Designing a minibinder against a RapZ C-terminal domain

How does a small protein grip a surface where a beta strand lies beside a helix? A strand edge offers backbone hydrogen bonds, while the side chains around it range from oily to charged, and a partner has to compete with water for the polar groups. That is the problem posed by this target, a bacterial RapZ C-terminal domain-containing protein. All structures and binding outcomes here are computed, not measured.

Target sequence: MTELVIDLFSFGYQKSGIPEDETDNNGGFVFDCRFLPNPGREPEYADLTGKDAEVISYLEKYSQVKEFLEAAKKIVDLAIENYLERGFAHLMISFGCTGGQHRSVYCAEHMRRYLAEKPITVKLHHTELERGQP

Starting binder, 63 residues: GRKARRVLEIRRADAPPGKSTLLLVYAPVKDDDFDAMSEKIAAVFREFAGIDAEIYREPGDDQ

The predicted pose of the binder on its target:
């Protein structure tokens, strides 16, 4: 029986770019969040992140965001099912937006909460939020 | 990582050039389930997000 570990990332296409796959993963996914409504264009959200209630509320108003995340969850479920059957140990999932601050962070947090109820280990990495630590 | 693997791109059919990407899917070259999974993924976007999605190979074999 193999324990499945998911490395879950948020990142900015104009910042760190697609995270490197540093394990012997048997595959992965990079979800592009840039087509979703962008709260970063609004002054009231510029200093907030996708973890802040105000940004979450902004994004959750759009059916497009909800529909994208429902699809992402179905896709990840397919991959998890397949990996568990095959005994694969690692899967890498990344969400990207332009700056890696709002949309990708929100999506990764949403996915982390969804996955928390599954018999898998999830390690979450907010690439751009972690870079700014003094 | 620069590992030997396949990369496929799922794109919005109706999006402007350069803004059409929804998802990159990558797997080891030897993964027999990859094609079947990729087709299921495209169907998920169409069915649950209403996105007209298409599968594209990673470019790089042009002559």
């Amino acid at each position: 029986m193999t324990e499945l570990v998911i490395d879950l990332f948020s990142f900015g296409y104009q910042k760190s770019g697609i995270p490197e796959d540093e394990t012997d993963n048997n595959g992965g996914f990079v979800f592009d969040c840039r087509f979703l409504p962008n709260p970063g264009r609004e002054p009231e959200y510029a200093d907030l992140t996708g973890k802040d209630a105000e940004v979450i509320s902004y994004l959750e108003k759009y059916s497009q965001v909800k529909e994208f995340l429902e699809a992402a969850k179905k896709i990840v479920d397919l991959a998890i099912e397949n990996y568990l059957e095959r005994g694969f140990a690692h899967l890498m999932i990344s969400f990207g937006c332009t700056g890696g601050q709002h949309r990708s962070v929100y999506c990764a947090e949403h996915m982390r909460r969804y996955l928390a109820e599954k018999p898998i280990t999830v390690k979450l990495h907010h690439t751009e939020l972690e870079r700014g630590q003094p | 990582g620069r590992k030997a693997r396949r990369v496929l791109e799922i794109r919005r059919a109706d999006a402007p050039p350069g803004k059409s990407t929804l998802l990159l899917v990558y797997a080891p070259v030897k993964d027999d389930d990859f094609d079947a999974m990729s087709e299921k993924i495209a169907a998920v976007f169409r069915e649950f997000a209403g996105i007209d999605a298409e599968i594209y190979r990673e470019p790089g074999d042009d002559q």

In the starting model, the binder's second strand pairs with the target's strand: Leu22, Leu24 and Tyr26 form backbone hydrogen bonds with target Asp32, Val30 and Gly28. The binder's first helix lies along the target's helix. Each candidate makes substitutions in the template, meaning the best binder so far.

True or false: the K30D, E47D candidate and the template are predicted to bind about equally?

Result: True. Neither binder Lys30, in a loop, nor Glu47, in the helix, has a steady target contact. Asp30 only grazes target Arg86 and Asp47 finds no partner, so the interface changes little. The template stays.

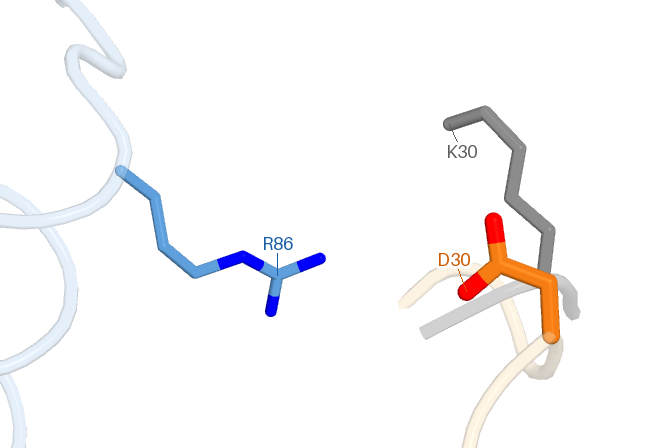
Binder K30D near target Arg86, with the old side chain gray, the new one orange and target residues blue. Only one of the repeated predictions is pictured each time, with dashes for its possible hydrogen bonds; the text follows the consensus of the predictions, so the two can differ.

If you tried K3A with R12E, what would you expect for binding?

Result: A predicted decline. Binder Lys3, in a loop, brushes target Asp24, and Arg12, on the first strand, rests against target Phe35. Losing positive charge near an acidic stretch of the target may hurt, but the candidate cannot be placed reliably, and neither substitution can be singled out.

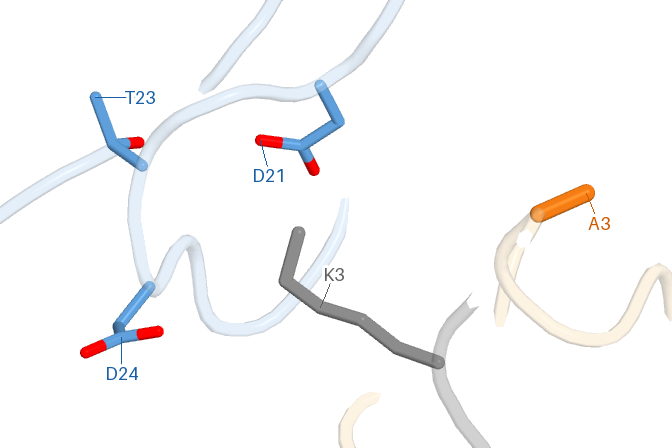
K3A laid onto the template's pose, with target Asp21, Thr23 and Asp24.

Would the L24S, I41V candidate bind less well than the template?

Result: No, it is predicted to bind about as well. Ser24 keeps the strand's hydrogen bond to target Val30, which uses only backbone atoms. In the helix, the shorter Val41 still meets target Ile75 but loses Phe29, and binder Tyr26 stops packing against target Gly27 and Gly28. These losses seem tolerable, but neither substitution is kept.

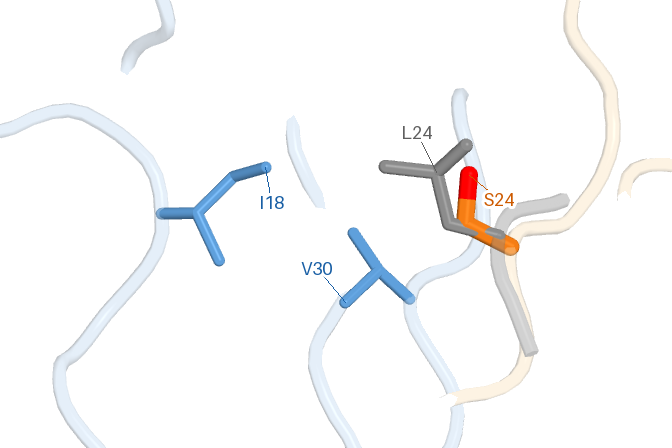
L24S beside target Ile18 and Val30.

Is the I41E candidate worse at binding than the template?

Result: Yes, far worse in the prediction. Binder Ile41 sits against target Phe29 and Ile75, and with glutamate there, no dependable arrangement emerges. The likely cause is the cost of taking a charged group out of water and putting it between oily side chains.

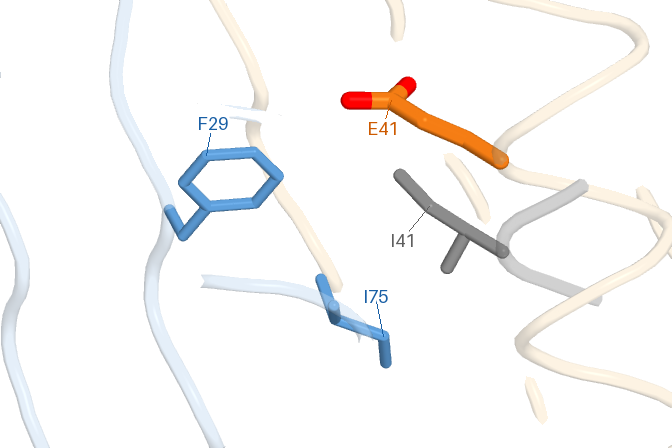
I41E overlaid on the template's pose, with target Phe29 and Ile75.

Is binding impaired by A27Q?

Result: No, predicted binding is preserved. At the end of the binder's second strand, alanine and glutamine alike only skim target Asn26 and Gly27. The longer neutral side chain apparently fits without adding anything, and Ala27 stays.

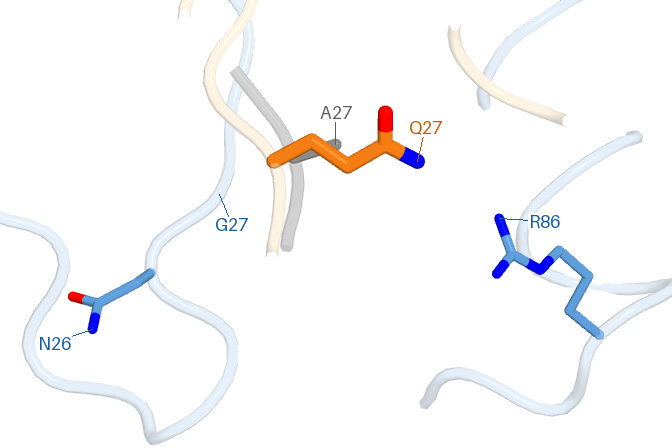
A27Q with target Asn26, Gly27 and Arg86.

Does R12F with D31Q raise binding?

Result: It doesn't; it lowers predicted binding. Phe12 lies against target Phe35 much as Arg12 does, but Gln31 gives up the salt bridge from the binder's loop residue Asp31 to target Arg86. That lost charge pair is a plausible cause, although the substitutions are not tested apart.

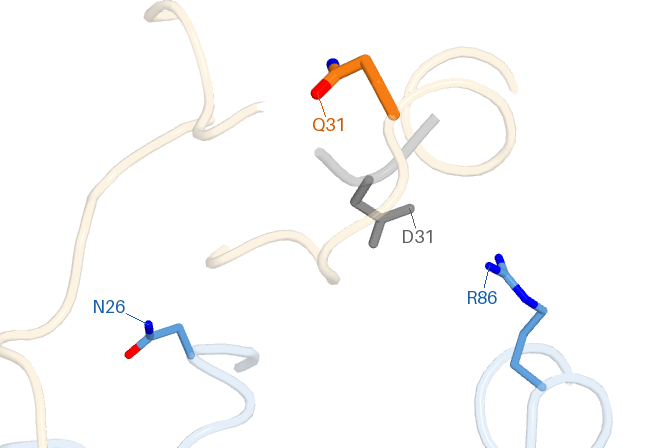
D31Q with target Asn26 and Arg86.

True or false: the K30D, A49G candidate and the template bind about equally?

Result: False; the candidate is predicted to bind far better, and it becomes the template. Binder position 30 has no steady contact before or after. In the loop following the helix, Ala49 presses on target Glu67, whereas Gly49 hardly reaches it. Elsewhere, binder Phe34 gains contact with target Tyr83 and binder Met37 with target Phe29 and Ala79, while binder Leu23 loses target Ile75.

Glycine allows backbone angles that alanine disfavors, so it may let the helix settle differently. K30D made little difference alongside E47D, which hints at A49G without isolating it.

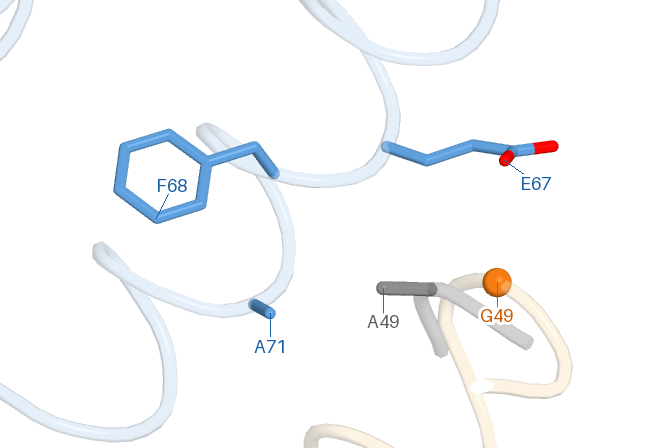
A49G with target Glu67, Phe68 and Ala71.

What would you anticipate from K3L with R5T?

Result: A decline in modelled binding. Binder position 3 still grazes target Asn26, and position 5, on the first strand, still packs against it, so the contacts do not explain the drop. Removing positive charges near target Glu20, Asp21 and Asp24 could weaken a longer-range attraction.

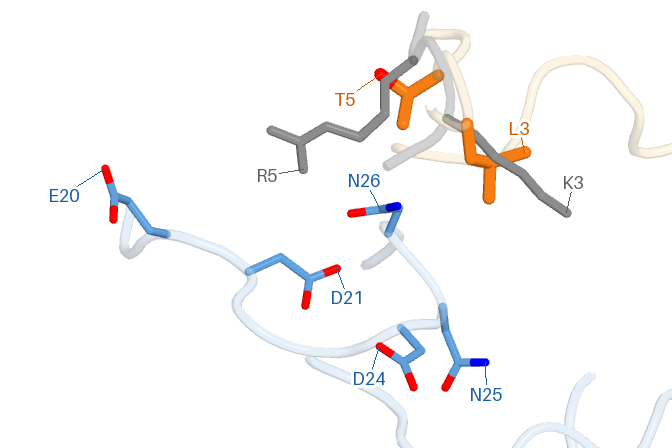
K3L and R5T with target Glu20, Asp21, Asp24, Asn25 and Asn26.

Would the V44I candidate bind less well than the template?

Result: No, it is predicted to bind better. Val44, in the binder's helix, contacts target Ala71, Lys74 and Ile75. Isoleucine keeps these and also reaches Leu78, so its extra carbon probably fills space between the helices. Other contacts shift too: binder Arg12 and Phe48 pick up target Phe35 and binder Leu23 regains target Ile75, while the losses include binder Phe34 against target Tyr83. V44I joins the template.

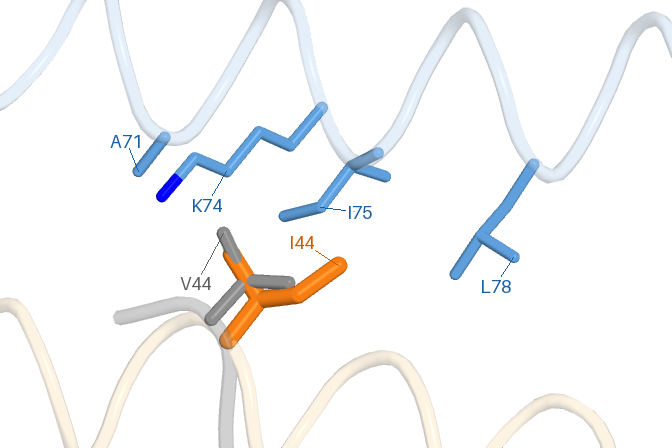
V44I with target Ala71, Lys74, Ile75 and Leu78.

Is the R12V, T21R candidate worse at binding than the template?

Result: Yes, it is computed to be far worse. Val12 loses the contact that Arg12 makes with target Phe35. In a binder loop, Arg21 leans on target Asp32, which Thr21 only brushes, but it also brings positive charge close to target Arg34. The salt bridge from binder Arg2 to target Glu20 disappears as well. Repulsion and lost contacts may both contribute.

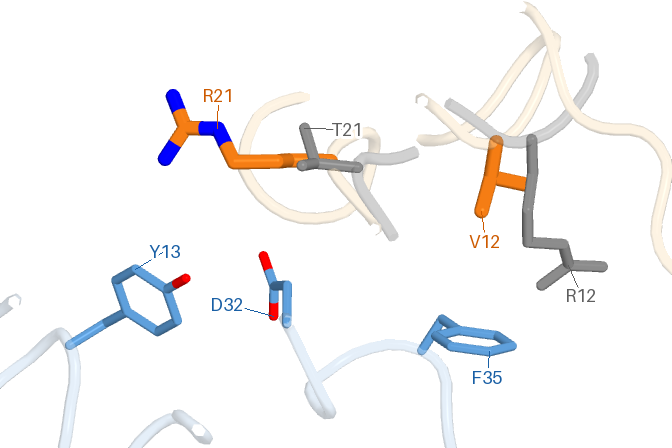
T21R and R12V with target Tyr13, Asp32 and Phe35.

Is binding impaired by L23Y?

Result: Yes, predicted binding is severely impaired. Leu23, on the binder's pairing strand, nestles among target Phe29, Val30, Phe31 and Ile75. The tyrosine candidate has no reliable placement, suggesting that this oily pocket cannot take a larger ring tipped with a hydroxyl.

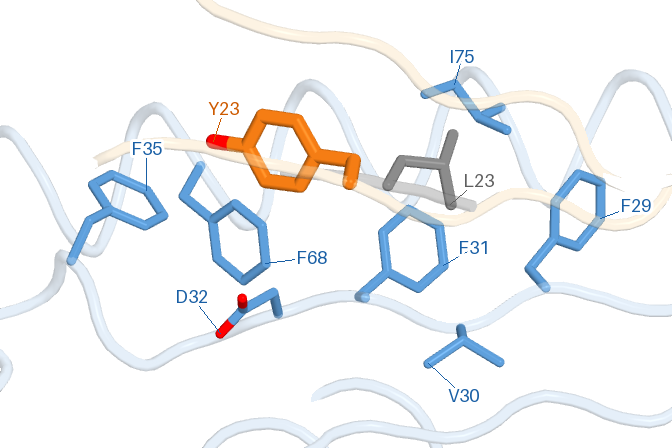
L23Y with target Phe29, Val30, Phe31, Asp32, Phe35, Phe68 and Ile75.

Does A27E raise binding?

Result: It doesn't; computed binding falls. Like alanine, Glu27 makes only glancing contact with target Asn26 and Gly27, and it also skims Asn25. Farther along, binder Asp33 loses its packing and salt bridge with target Arg86. Since the similarly sized glutamine is tolerated here on an earlier template, charge is a likelier cause than bulk.

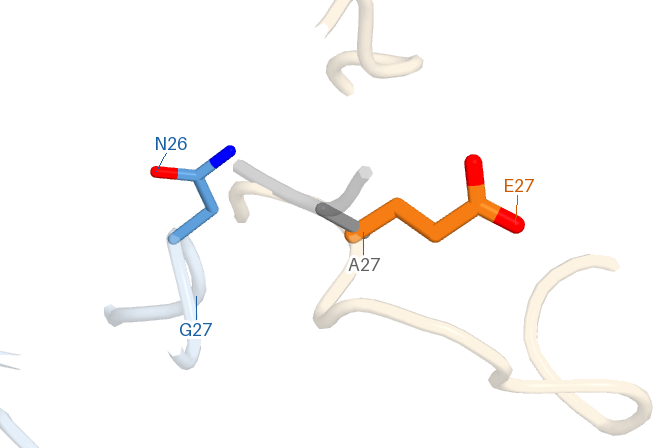
A27E with target Asn26 and Gly27.

True or false: the D32P, F45M candidate and the template bind about equally?

Result: False; the candidate is predicted to bind better, and both substitutions are carried forward. Binder Asp32 has no steady contact, and Pro32 just grazes target Arg86. In the helix, Phe45 meets target Phe68, Ala71 and Ile75, while Met45 keeps only Ile75. The contacts alone do not account for the gain. Proline may stiffen the loop leading into the helix, or flexible methionine may fit more easily.

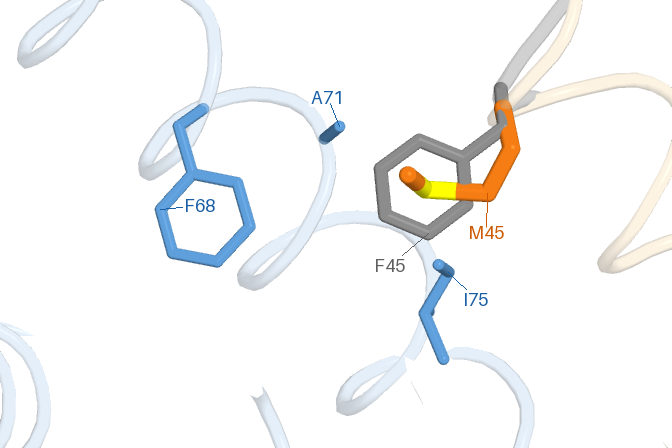
F45M with target Phe68, Ala71 and Ile75.

If you tried L22G with V25I, what outcome would you expect?

Result: A large predicted decline. Both sit on the binder's pairing strand. Gly22 keeps the backbone bond to target Asp32 but loses leucine's contact with target Phe35, while Ile25 meets target Phe29 as valine does. New contacts nearby, including a hydrogen bond from binder Ser20 to target Asp32, do not compensate. Glycine may both remove packing and loosen the strand, though V25I could share the blame.

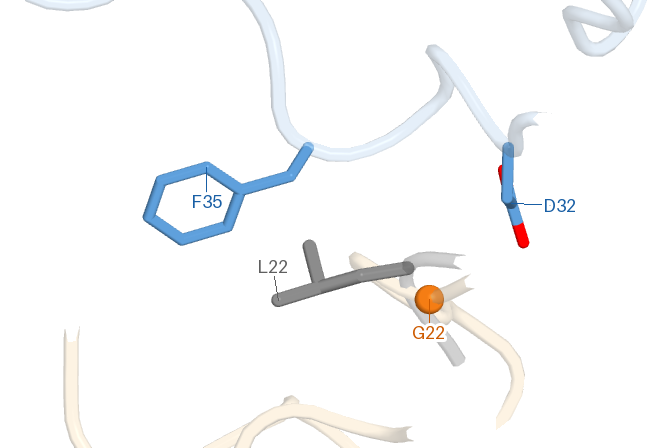
L22G with target Asp32 and Phe35.

Would the L23N candidate bind less well than the template?

Result: Yes, far less well in the model. Binder Leu23 now packs against target Phe29 and Phe31, whereas Asn23 merely brushes target Val30, Phe31 and Asp32. Binder Arg12 also loses target Phe35. Asparagine is close to leucine in size but polar. Taken with the tyrosine result, this suggests the pocket needs a side chain that is both nonpolar and moderate in size.

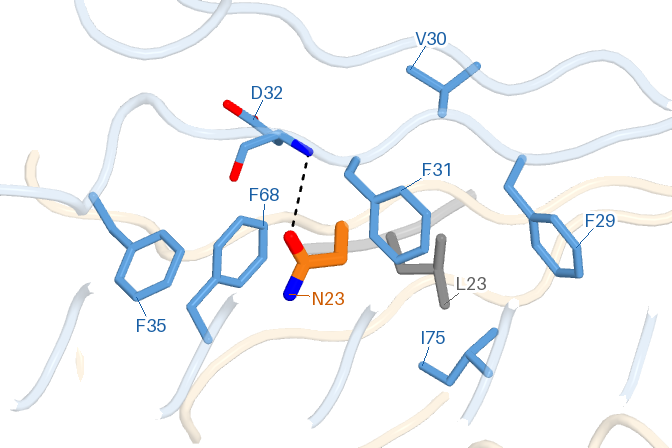
L23N with target Phe29, Val30, Phe31, Asp32, Phe35, Phe68 and Ile75.

Is the Y26R candidate worse at binding than the template?

Result: No, it is predicted to be about equivalent. Arg26 retains the strand's backbone bond to target Gly28 and trades tyrosine's contact with target Val30 for Gly27. Binder Leu23 loses target Phe29 without an evident net cost. The template is unchanged.

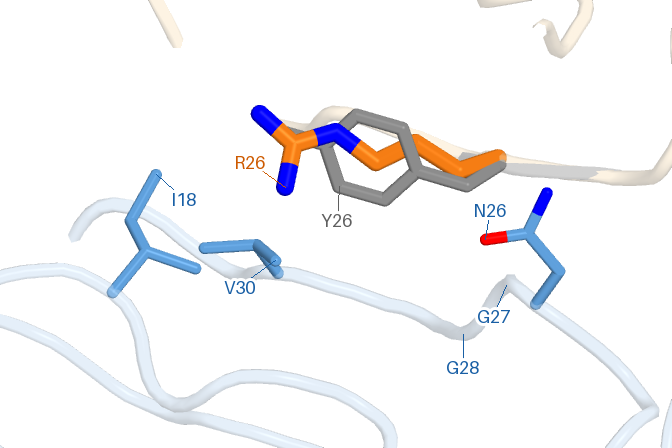
Y26R with target Ile18, Asn26, Gly27, Gly28 and Val30.

Is binding impaired by Y26F?

Result: No, modelled binding is preserved. Phe26 keeps the bond to target Gly28 and the packing against Val30, and adds Gly27. With tyrosine, arginine and phenylalanine faring alike, the backbone probably matters more here than the side chain. Binder Tyr26 stays.

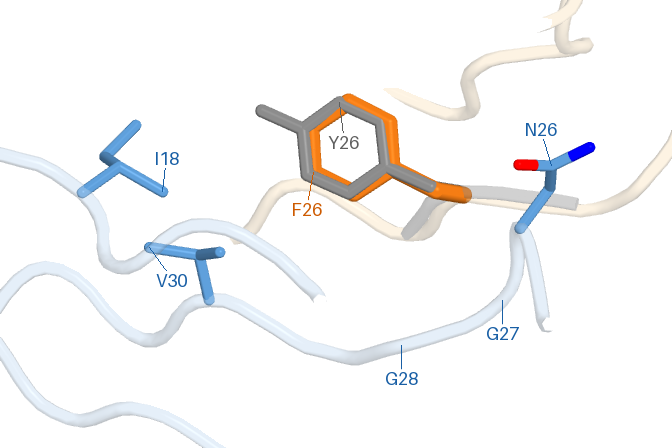
Y26F with target Ile18, Asn26, Gly27, Gly28 and Val30.

The best design of the series carries K30D, D32P, V44I, F45M and A49G. It is predicted to bind far better than the start, and its interface is modelled with confidence.

Final sequence: GRKARRVLEIRRADAPPGKSTLLLVYAPVDDPDFDAMSEKIAAIMREFGGIDAEIYREPGDDQ

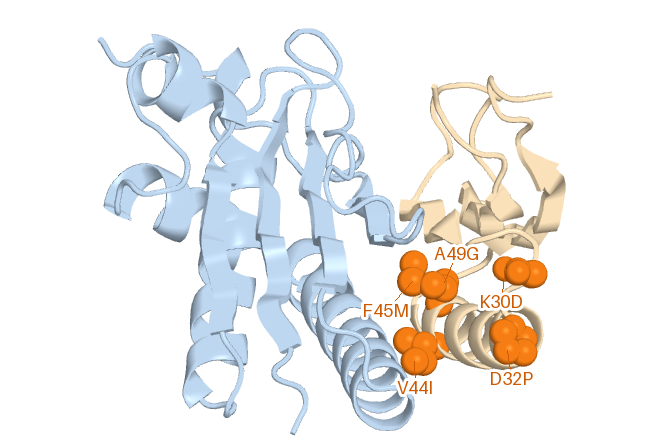
The final complex, with the target pale blue, the binder pale orange and side chains that differ from the start as orange spheres.

What does this target want from a binder? The predictions favor a strand whose positions 22, 24 and 26 pair with the backbone of target Asp32, Val30 and Gly28. Side chains at binder positions 24 and 26 have some freedom. Position 23 favors leucine against target Phe29 and Phe31, and binder Leu22 and Arg12 seem worth keeping against target Phe35.

Along the binder's helix, the predictions favor nonpolar side chains facing target Ile75 and its neighbors: isoleucine or valine at 41, and isoleucine over valine at 44. Met45 with Pro32, and Gly49 with Asp30, are supported as pairs. Acidic residues at binder positions 31 and 33 supply the salt bridges to target Arg86.

The predictions argue against tyrosine or asparagine at binder position 23 and negative charge at 41 or 27. More tentatively, because these changes come in pairs, they also disfavor glycine at 22, arginine at 21 near target Arg34, and stripping positive charge from the binder's N-terminal region.